A protein surface crowded with lysines and arginines poses an awkward chemical problem. Their charged tips prefer water, while their hydrocarbon stems and any nonpolar neighbors prefer to be covered. The target here, a Bacillota protein annotated as an addiction module antitoxin, presents such a surface across a strand and adjoining helices.

Target sequence: MKMKYRIEYEKSCVKYLKKLDKNTQIRIINAINQLPFGDIKRLQGSTEDYRLRVGQYRVIFSRYEEELLVKIIQISPRGQIYK

Starting binder, a 126-residue nanobody: QVQLQESGGGLVQAGGSLRLSCAASGRTSSIFATGWYRQAPGKEREFVATILYFGLELYADSVKGRFTISRDNAKNTVYLQMNSLKPEDTAVYYCAAKLKSRYITIGVDPENWDYWGQGTQVTVSS

Modelled complex:
């Protein structure tokens, strides 16, 4: 059966997305909408924080299983993700 | 409050075109996204297209290349241009709006939309 997560974005993530070309915006948004599926990895030392890779970009998100909630915290190029 | 009114539905032959309009009234400056959904009898409401307040357009795979969503801010109206229509496009089309809020969502789930129109019937005959 399908599980649906409510996906919320930090305001700064929307600001960052707006800077990217439209095809890249769409690719990242579509990958986010497939969460928790995709190329994900738990961040070191965290119980809720993960990294989603989308091409040359990484998306930091927090996952809250009881609420079926994903919070998109940061979107950045590879090698510039804040920990 | 936001009120949404769809128009432009009707009967059209396969291969034809229709343009749907979604006129918004009320506190329209608060709209984050406007979208189109459709529902055929006995089926779930299906995402068609959305346009975000900063102009990004998203489409369902089934309509990509045939449908175009657009917005006229002066008229507070969002359009869905439907070309190359097929019998399987037959449905009631609903306009939906998502308000700006503290929590920003960019999703296609029907539950995440704040306001819905009454729907307009589109019938595509073969």
């Amino acid at each position: 059966m399908k599980m649906k997560y409510r996906i919320e974005y930090e305001k700064s993530c929307v600001k960052y997305l707006k800077k990217l070309d439209k095809n890249t915006q769409i690719r990242i948004i579509n990958a986010i909408n497939q969460l928790p599926f995709g190329d994900i990895k738990r961040l070191q030392g965290s119980t809720e924080d993960y990294r989603l890779r989308v091409g040359q970009y990484r998306v930091i998100f927090s996952r809250y299983e009881e609420e079926l909630l994903v919070k998109i915290i940061q979107i950045s190029p590879r090698g510039q993700i804040y920990k | 409050q936001v009120q949404l009114q769809e128009s432009g539905g009707g009967l059209v032959q396969a291969g034809g075109s229709l343009r749907l309009s979604c006129a918004a009234s009320g506190r329209t400056s608060s709209i984050f996204a406007t979208g189109w959904y459709r529902q055929a009898p006995g089926k779930e409401r299906e995402f068609v297209a959305t346009i975000l307040y900063f102009g990004l357009e998203l489409y369902a795979d089934s309509v990509k290349g045939r449908f175009t969503i657009s917005r006229d801010n002066a008229k507070n109206t969002v359009y869905l241009q439907m070309n190359s229509l097929k019998p399987e496009d037959t449905a009631v089309y609903y306009c939906a709006a998502k308000l700006k809020s503290r929590y920003i969502t960019i999703g296609v789930d029907p539950e995440n939309w704040d306001y819905w129109g009454q729907g307009t019937q589109v019938t595509v005959s073969s």

All structures and outcomes here are computed predictions, not measurements. Numbering is sequential along each chain, with no antibody scheme.

At the start, the binder's CDR2 loop sets Phe54, Leu56 and Leu58 against the helices, while CDR3 runs beside the strand. Each step alters the running best and is compared with it.

## Step 1: Positions 111 and 112

The predicted effect of p.Glu111Asp/p.Asn112Asp on binding is favorable. In CDR3, Glu111 only grazes target Lys4, and Asp111 has no lasting contact. Asn112 has no steady partner, whereas Asp112 forms a salt bridge with target Arg6. That pairing is a plausible cause, though neither swap is isolated. Both carry forward.

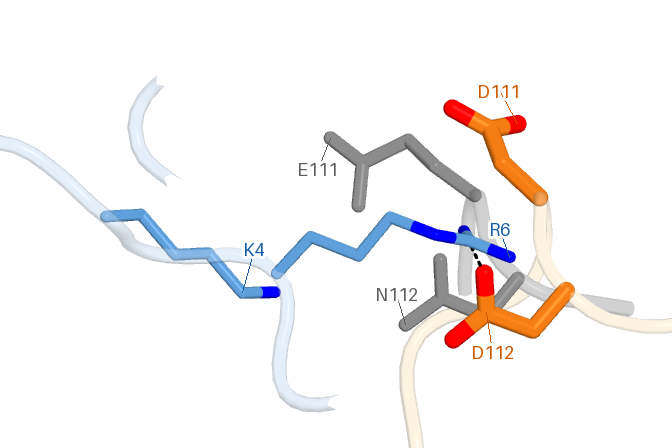
The p.Glu111Asp/p.Asn112Asp swaps, with old side chains gray, new ones orange, and target Lys4 and Arg6 blue. Only one of the repeated predictions is pictured each time, with dashes for its possible hydrogen bonds; the description keeps to bonds found in a majority of the models.

## Step 2: Position 56

The binder with p.Leu56Trp is expected to bind far less avidly than the running best. Leu56 rests against the target's helical Lys22, Gln25 and Ile26. With tryptophan, the binder cannot be placed reliably, perhaps because the ring is too bulky. Leucine stays.

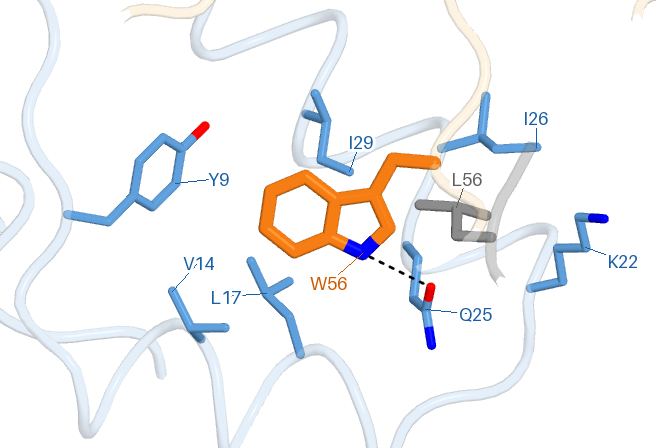
The p.Leu56Trp swap near target Lys22, Gln25 and Ile26.

## Step 3: Position 56 again

For p.Leu56Met, the computed call on binding is strongly unfavorable. Methionine is nonpolar and close to leucine in size, yet the complex again becomes uncertain. This helical patch seems to prefer leucine's branched shape, and the swap is dropped.

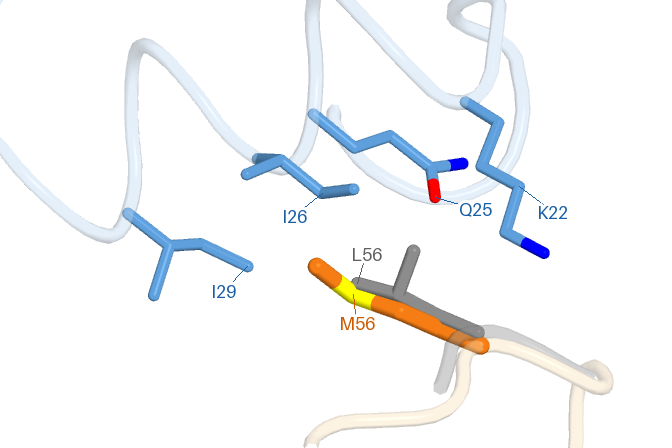
The p.Leu56Met swap with target Lys22, Gln25, Ile26 and Ile29.

## Step 4: Positions 102 and 104

Incorporating p.Arg102Tyr/p.Ile104Phe is predicted to reduce affinity sharply. In CDR3, Arg102 merely brushes target Lys11, but Ile104 hydrogen-bonds backbone to backbone with target Tyr9 and leans on target Lys11 and Val14. The variant has no dependable binding mode and is set aside. Added rings might disturb the backbone pairing.

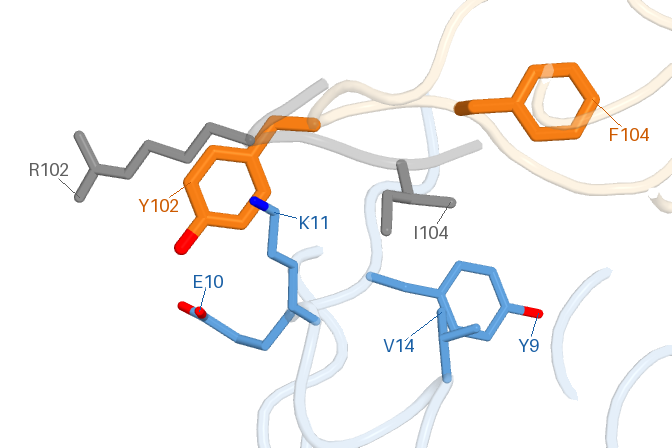
The p.Arg102Tyr/p.Ile104Phe swaps, overlaid on the earlier pose, near target Tyr9, Lys11 and Val14.

## Step 5: Positions 56 and 106

The modelled consequence of p.Leu56Arg/p.Ile106Asp is greatly weakened binding. CDR3's Ile106 lies against target Tyr9 and Ile29, and its backbone hydrogen-bonds to target Asn33. Like Leu56, it covers nonpolar surface, where burying a charge is probably costly. No credible complex emerges, and neither swap is kept.

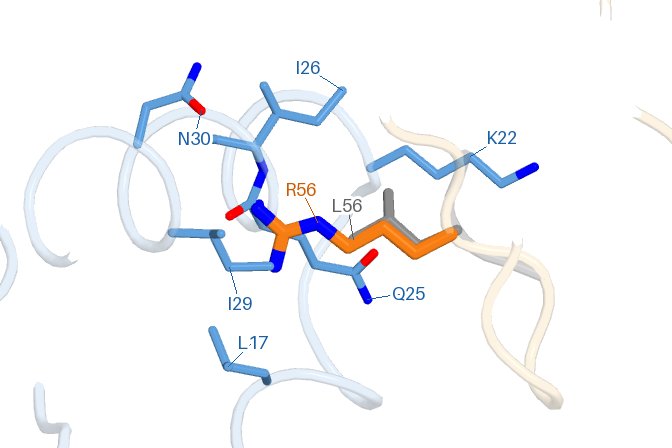
The p.Leu56Arg swap, overlaid on the earlier pose, near target Lys22, Gln25 and Ile26.

## Step 6: Positions 102 and 109

The prediction for p.Arg102Thr/p.Asp109Asn is a favorable effect on binding. Thr102 gives up arginine's light touch on target Lys11, and Asn109 trades a salt bridge with target Lys4 for a glancing contact. Binder Ile104 also leaves target Val14, and binder Asp112 loses its bridge to target Arg6.

In exchange, binder Tyr103 settles against target Arg6, and binder Thr105 hydrogen-bonds to the backbone of target Ile7. A closer fit along the strand may outweigh the losses. Both swaps carry forward, sharing the credit.

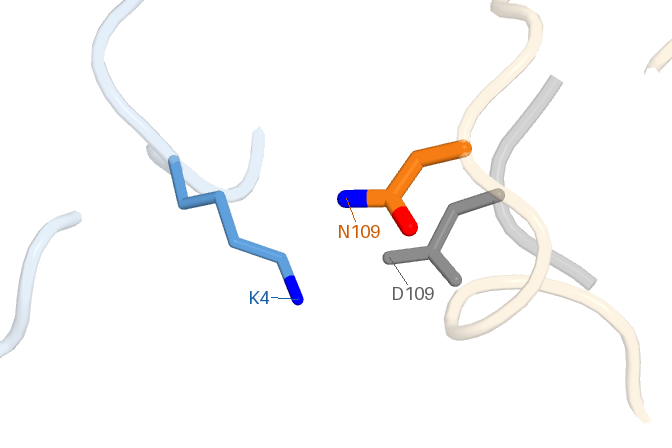
The p.Asp109Asn swap beside target Lys4.

## Step 7: Positions 103 and 105

With p.Tyr103Phe/p.Thr105Ser, the binder is expected to bind less avidly than the running best. Phe103 keeps tyrosine's contact with target Glu8 but loses target Arg6. Ser105 preserves the bond to target Ile7, and binder Asp112 regains its salt bridge, evidently without compensating. The missing hydroxyl or methyl could matter, and both swaps are dropped.

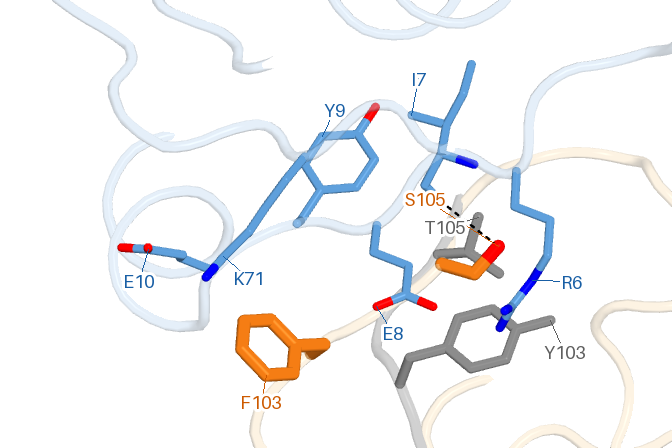
The p.Tyr103Phe/p.Thr105Ser swaps along target Arg6, Ile7 and Glu8.

## Step 8: Positions 53 and 103

Evaluated for binding, p.Tyr53Trp/p.Tyr103Arg receives an unfavorable prediction. CDR2's Tyr53 touches and hydrogen-bonds to target Lys18, while Trp53 meets target Val14 instead. Arg103 still contacts target Glu8 but brings positive charge near target Arg6, which probably repels it. The hydrogen bonds from binder Thr105 and Ile106 disappear too. Neither swap stays.

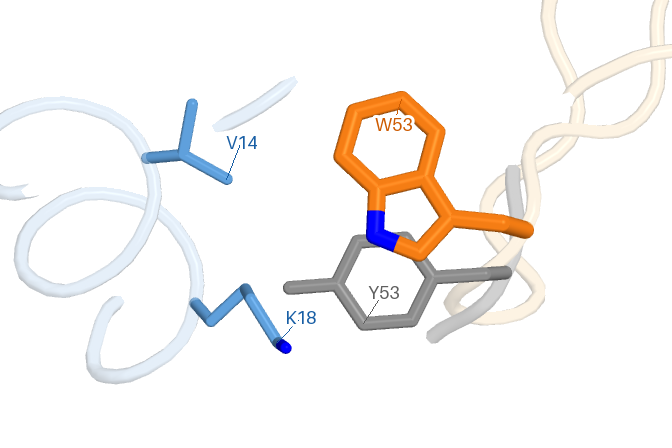
The p.Tyr53Trp swap with target Val14 and Lys18.

## Step 9: Position 106

Incorporating p.Ile106Val is expected to reduce affinity greatly. Valine is only one carbon smaller, yet the binder's placement becomes unreliable. Isoleucine's extra reach may be needed to fill the space at target Tyr9 and Ile29, and it remains.

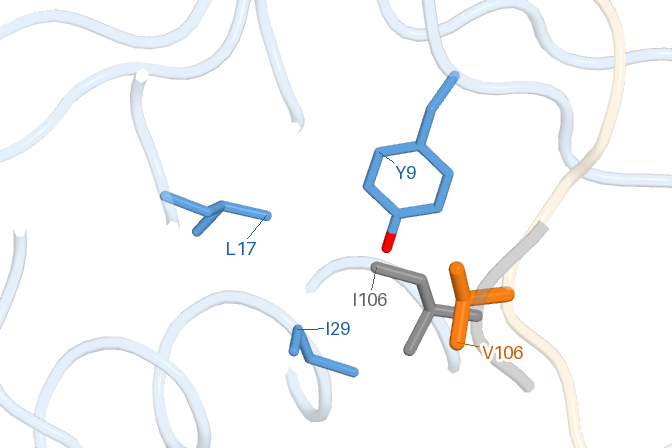
The p.Ile106Val swap, overlaid on the earlier pose, with target Tyr9, Leu17 and Ile29.

## Step 10: Position 53

The computed consequence of p.Tyr53Arg is much weaker binding. Tyrosine offers target Lys18 a ring to lie against and a hydrogen bond. Arginine would confront it with a like charge, which may explain why no clear complex emerges. Tyrosine stays.

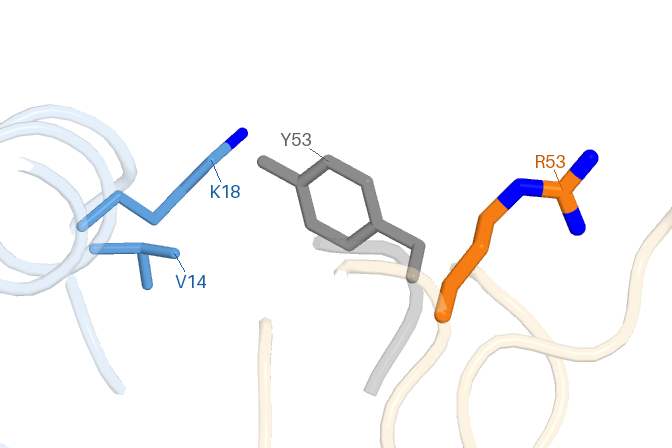
The p.Tyr53Arg swap near target Val14 and Lys18.

## Step 11: Position 111

The predicted effect of p.Asp111Lys on binding is essentially null. Neither side chain holds a contact with the target, which probably explains why even a charge reversal is tolerated. The running best keeps Asp111.

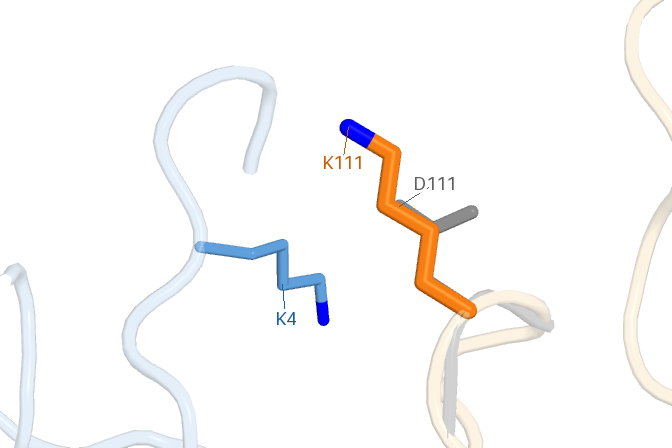
The p.Asp111Lys swap with target Lys4.

## Step 12: Positions 106 and 107

The binder with p.Ile106Ser/p.Gly107Tyr is predicted to bind far less avidly than the running best. Serine would leave target Tyr9 and Ile29 poorly covered, while tyrosine adds bulk where Gly107 just skims target Asn33. Either could account for the uncertain complex, and both are discarded.

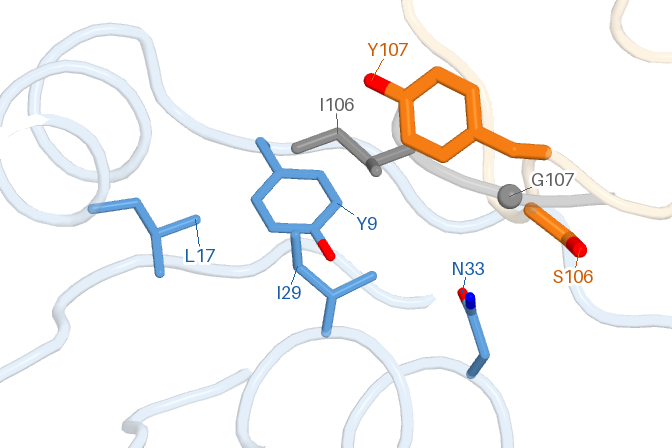
The p.Ile106Ser/p.Gly107Tyr swaps, overlaid on the earlier pose, near target Tyr9, Ile29 and Asn33.

## Step 13: Positions 56 and 104

For p.Leu56Lys/p.Ile104Gly, the computed call on binding is strongly unfavorable. Lysine puts a charge where leucine covers target Ile26. Glycine removes the side chain resting on target Tyr9 and Lys11, and may loosen the paired backbone. The variant has no trustworthy placement and is dropped.

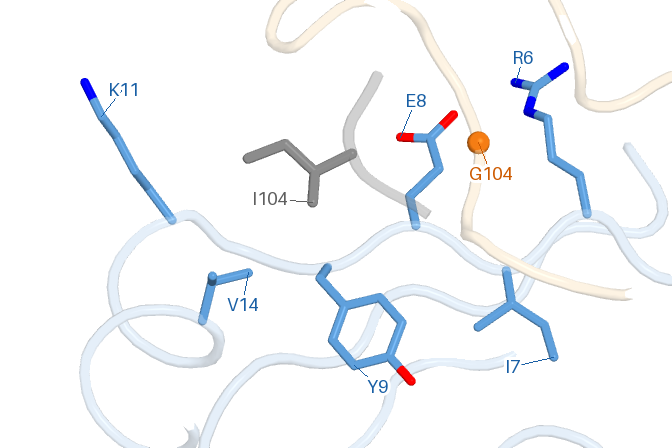
The p.Ile104Gly swap, overlaid on the earlier pose, near target Tyr9, Lys11 and Val14.

## Step 14: Position 54

Incorporating p.Phe54Leu is predicted to cut affinity steeply. CDR2's Phe54 lies against target Lys18, and with leucine the binding mode is unresolved. A broad, flat ring may cover the lysine's stem better than a smaller aliphatic group. The swap is not kept.

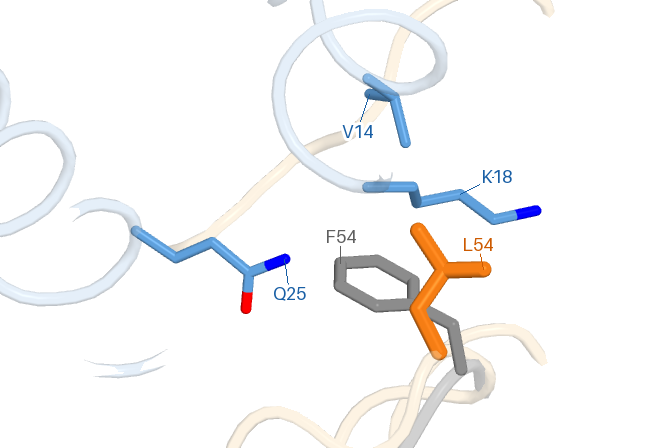
The p.Phe54Leu swap, overlaid on the earlier pose, with target Val14, Lys18 and Gln25.

## Step 15: Positions 33 and 112

The modelled consequence of p.Ala33Gly/p.Asp112Asn is greatly weakened binding. CDR1's Ala33 has no persistent target contact, and Asp112 by now only grazes target Arg6, so the contacts do not explain why the complex becomes uncertain. Both swaps are dropped.

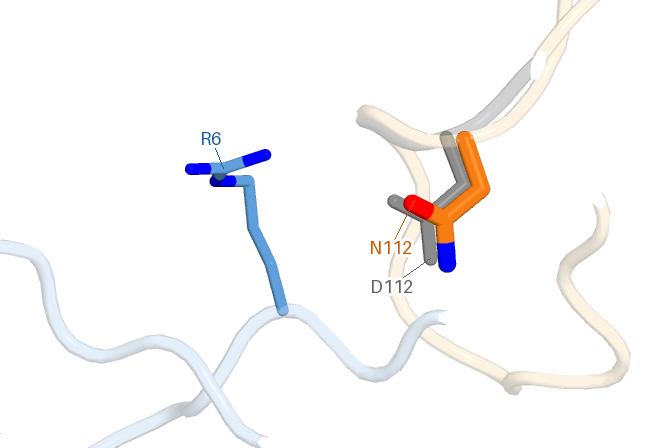
The p.Asp112Asn swap beside target Arg6.

## Step 16: Positions 103 and 111

The prediction for p.Tyr103Leu/p.Asp111Lys is a strongly unfavorable effect on binding. Leu103 retains target Glu8 but loses target Arg6, which binder Lys111 now brushes and binder Lys98 approaches with a like charge. Binder Thr105 loses its bond to target Ile7, and added packing on target Glu8 and Val14 does not compensate. Since p.Asp111Lys alone is about neutral, losing the tyrosine is the likelier cause. Neither swap stays.

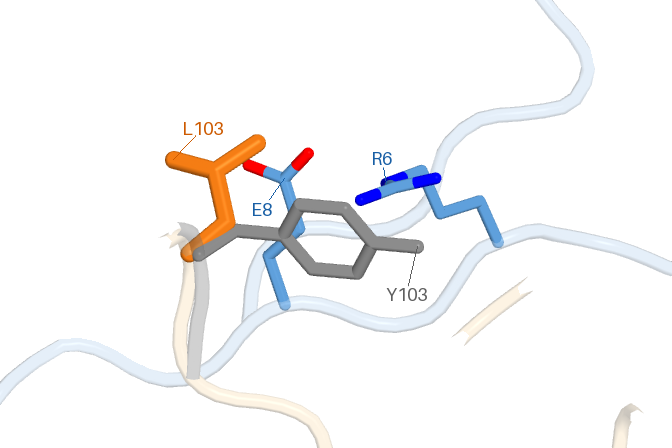
The p.Tyr103Leu swap with target Arg6 and Glu8.

## Step 17: Position 54 again

The binder with p.Phe54Trp is expected to bind more avidly than the running best. Trp54 keeps phenylalanine's contact with target Lys18, reaches target Val14 and hydrogen-bonds to target Gln25. The indole's larger face and NH donor appear to suit this partly polar patch. The swap carries forward.

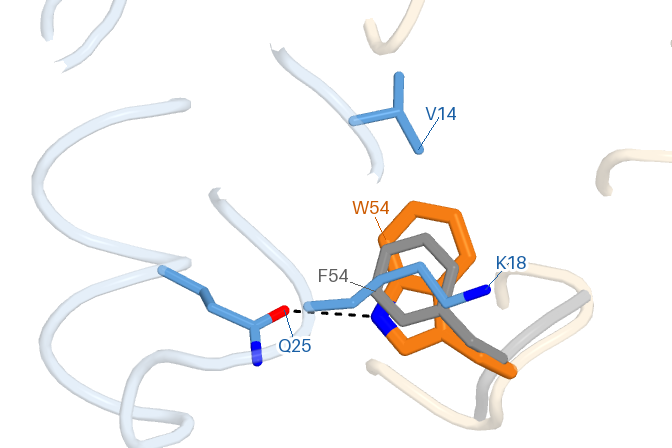
The p.Phe54Trp swap with target Val14, Lys18 and Gln25.

## What the predictions favor

The overall best design carries p.Phe54Trp/p.Arg102Thr/p.Asp109Asn/p.Glu111Asp/p.Asn112Asp. It is predicted to bind far better than the start, with a confidently modelled interface.

Final sequence: QVQLQESGGGLVQAGGSLRLSCAASGRTSSIFATGWYRQAPGKEREFVATILYWGLELYADSVKGRFTISRDNAKNTVYLQMNSLKPEDTAVYYCAAKLKSTYITIGVNPDDWDYWGQGTQVTVSS

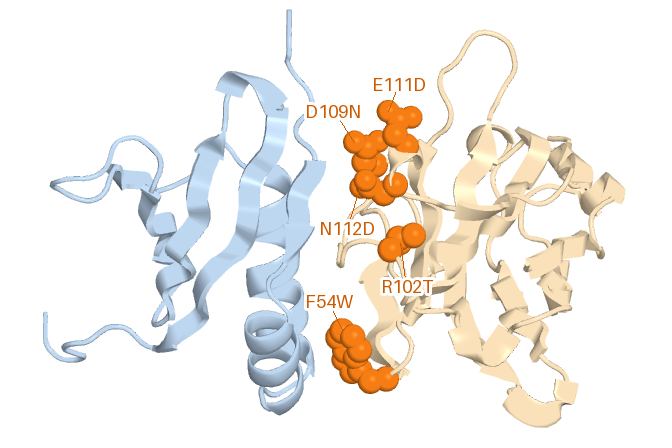
The final complex, with the target pale blue, the binder pale orange and side chains that differ from the start as orange spheres.

Against the target's helices, the predictions favor aromatic CDR2 residues that can also hydrogen-bond: Tyr53 and Trp54 around target Lys18. Binder position 56 wants leucine over every alternative tried, and the untested Leu58 joins it on target Ile26.

Along the strand, they favor an intact CDR3 stretch. Tyr103 covers target Arg6 and Glu8, Ile104 and Thr105 hydrogen-bond to the target's backbone, and Ile106 supplies nonpolar bulk against target Tyr9 and Ile29.

They disfavor shrinking these side chains, charging the nonpolar contacts, and placing positive groups beside target Arg6 or Lys18. Peripheral salt bridges appear negotiable: even on this highly charged target, the best modelled interface rests on close packing and hydrogen bonds.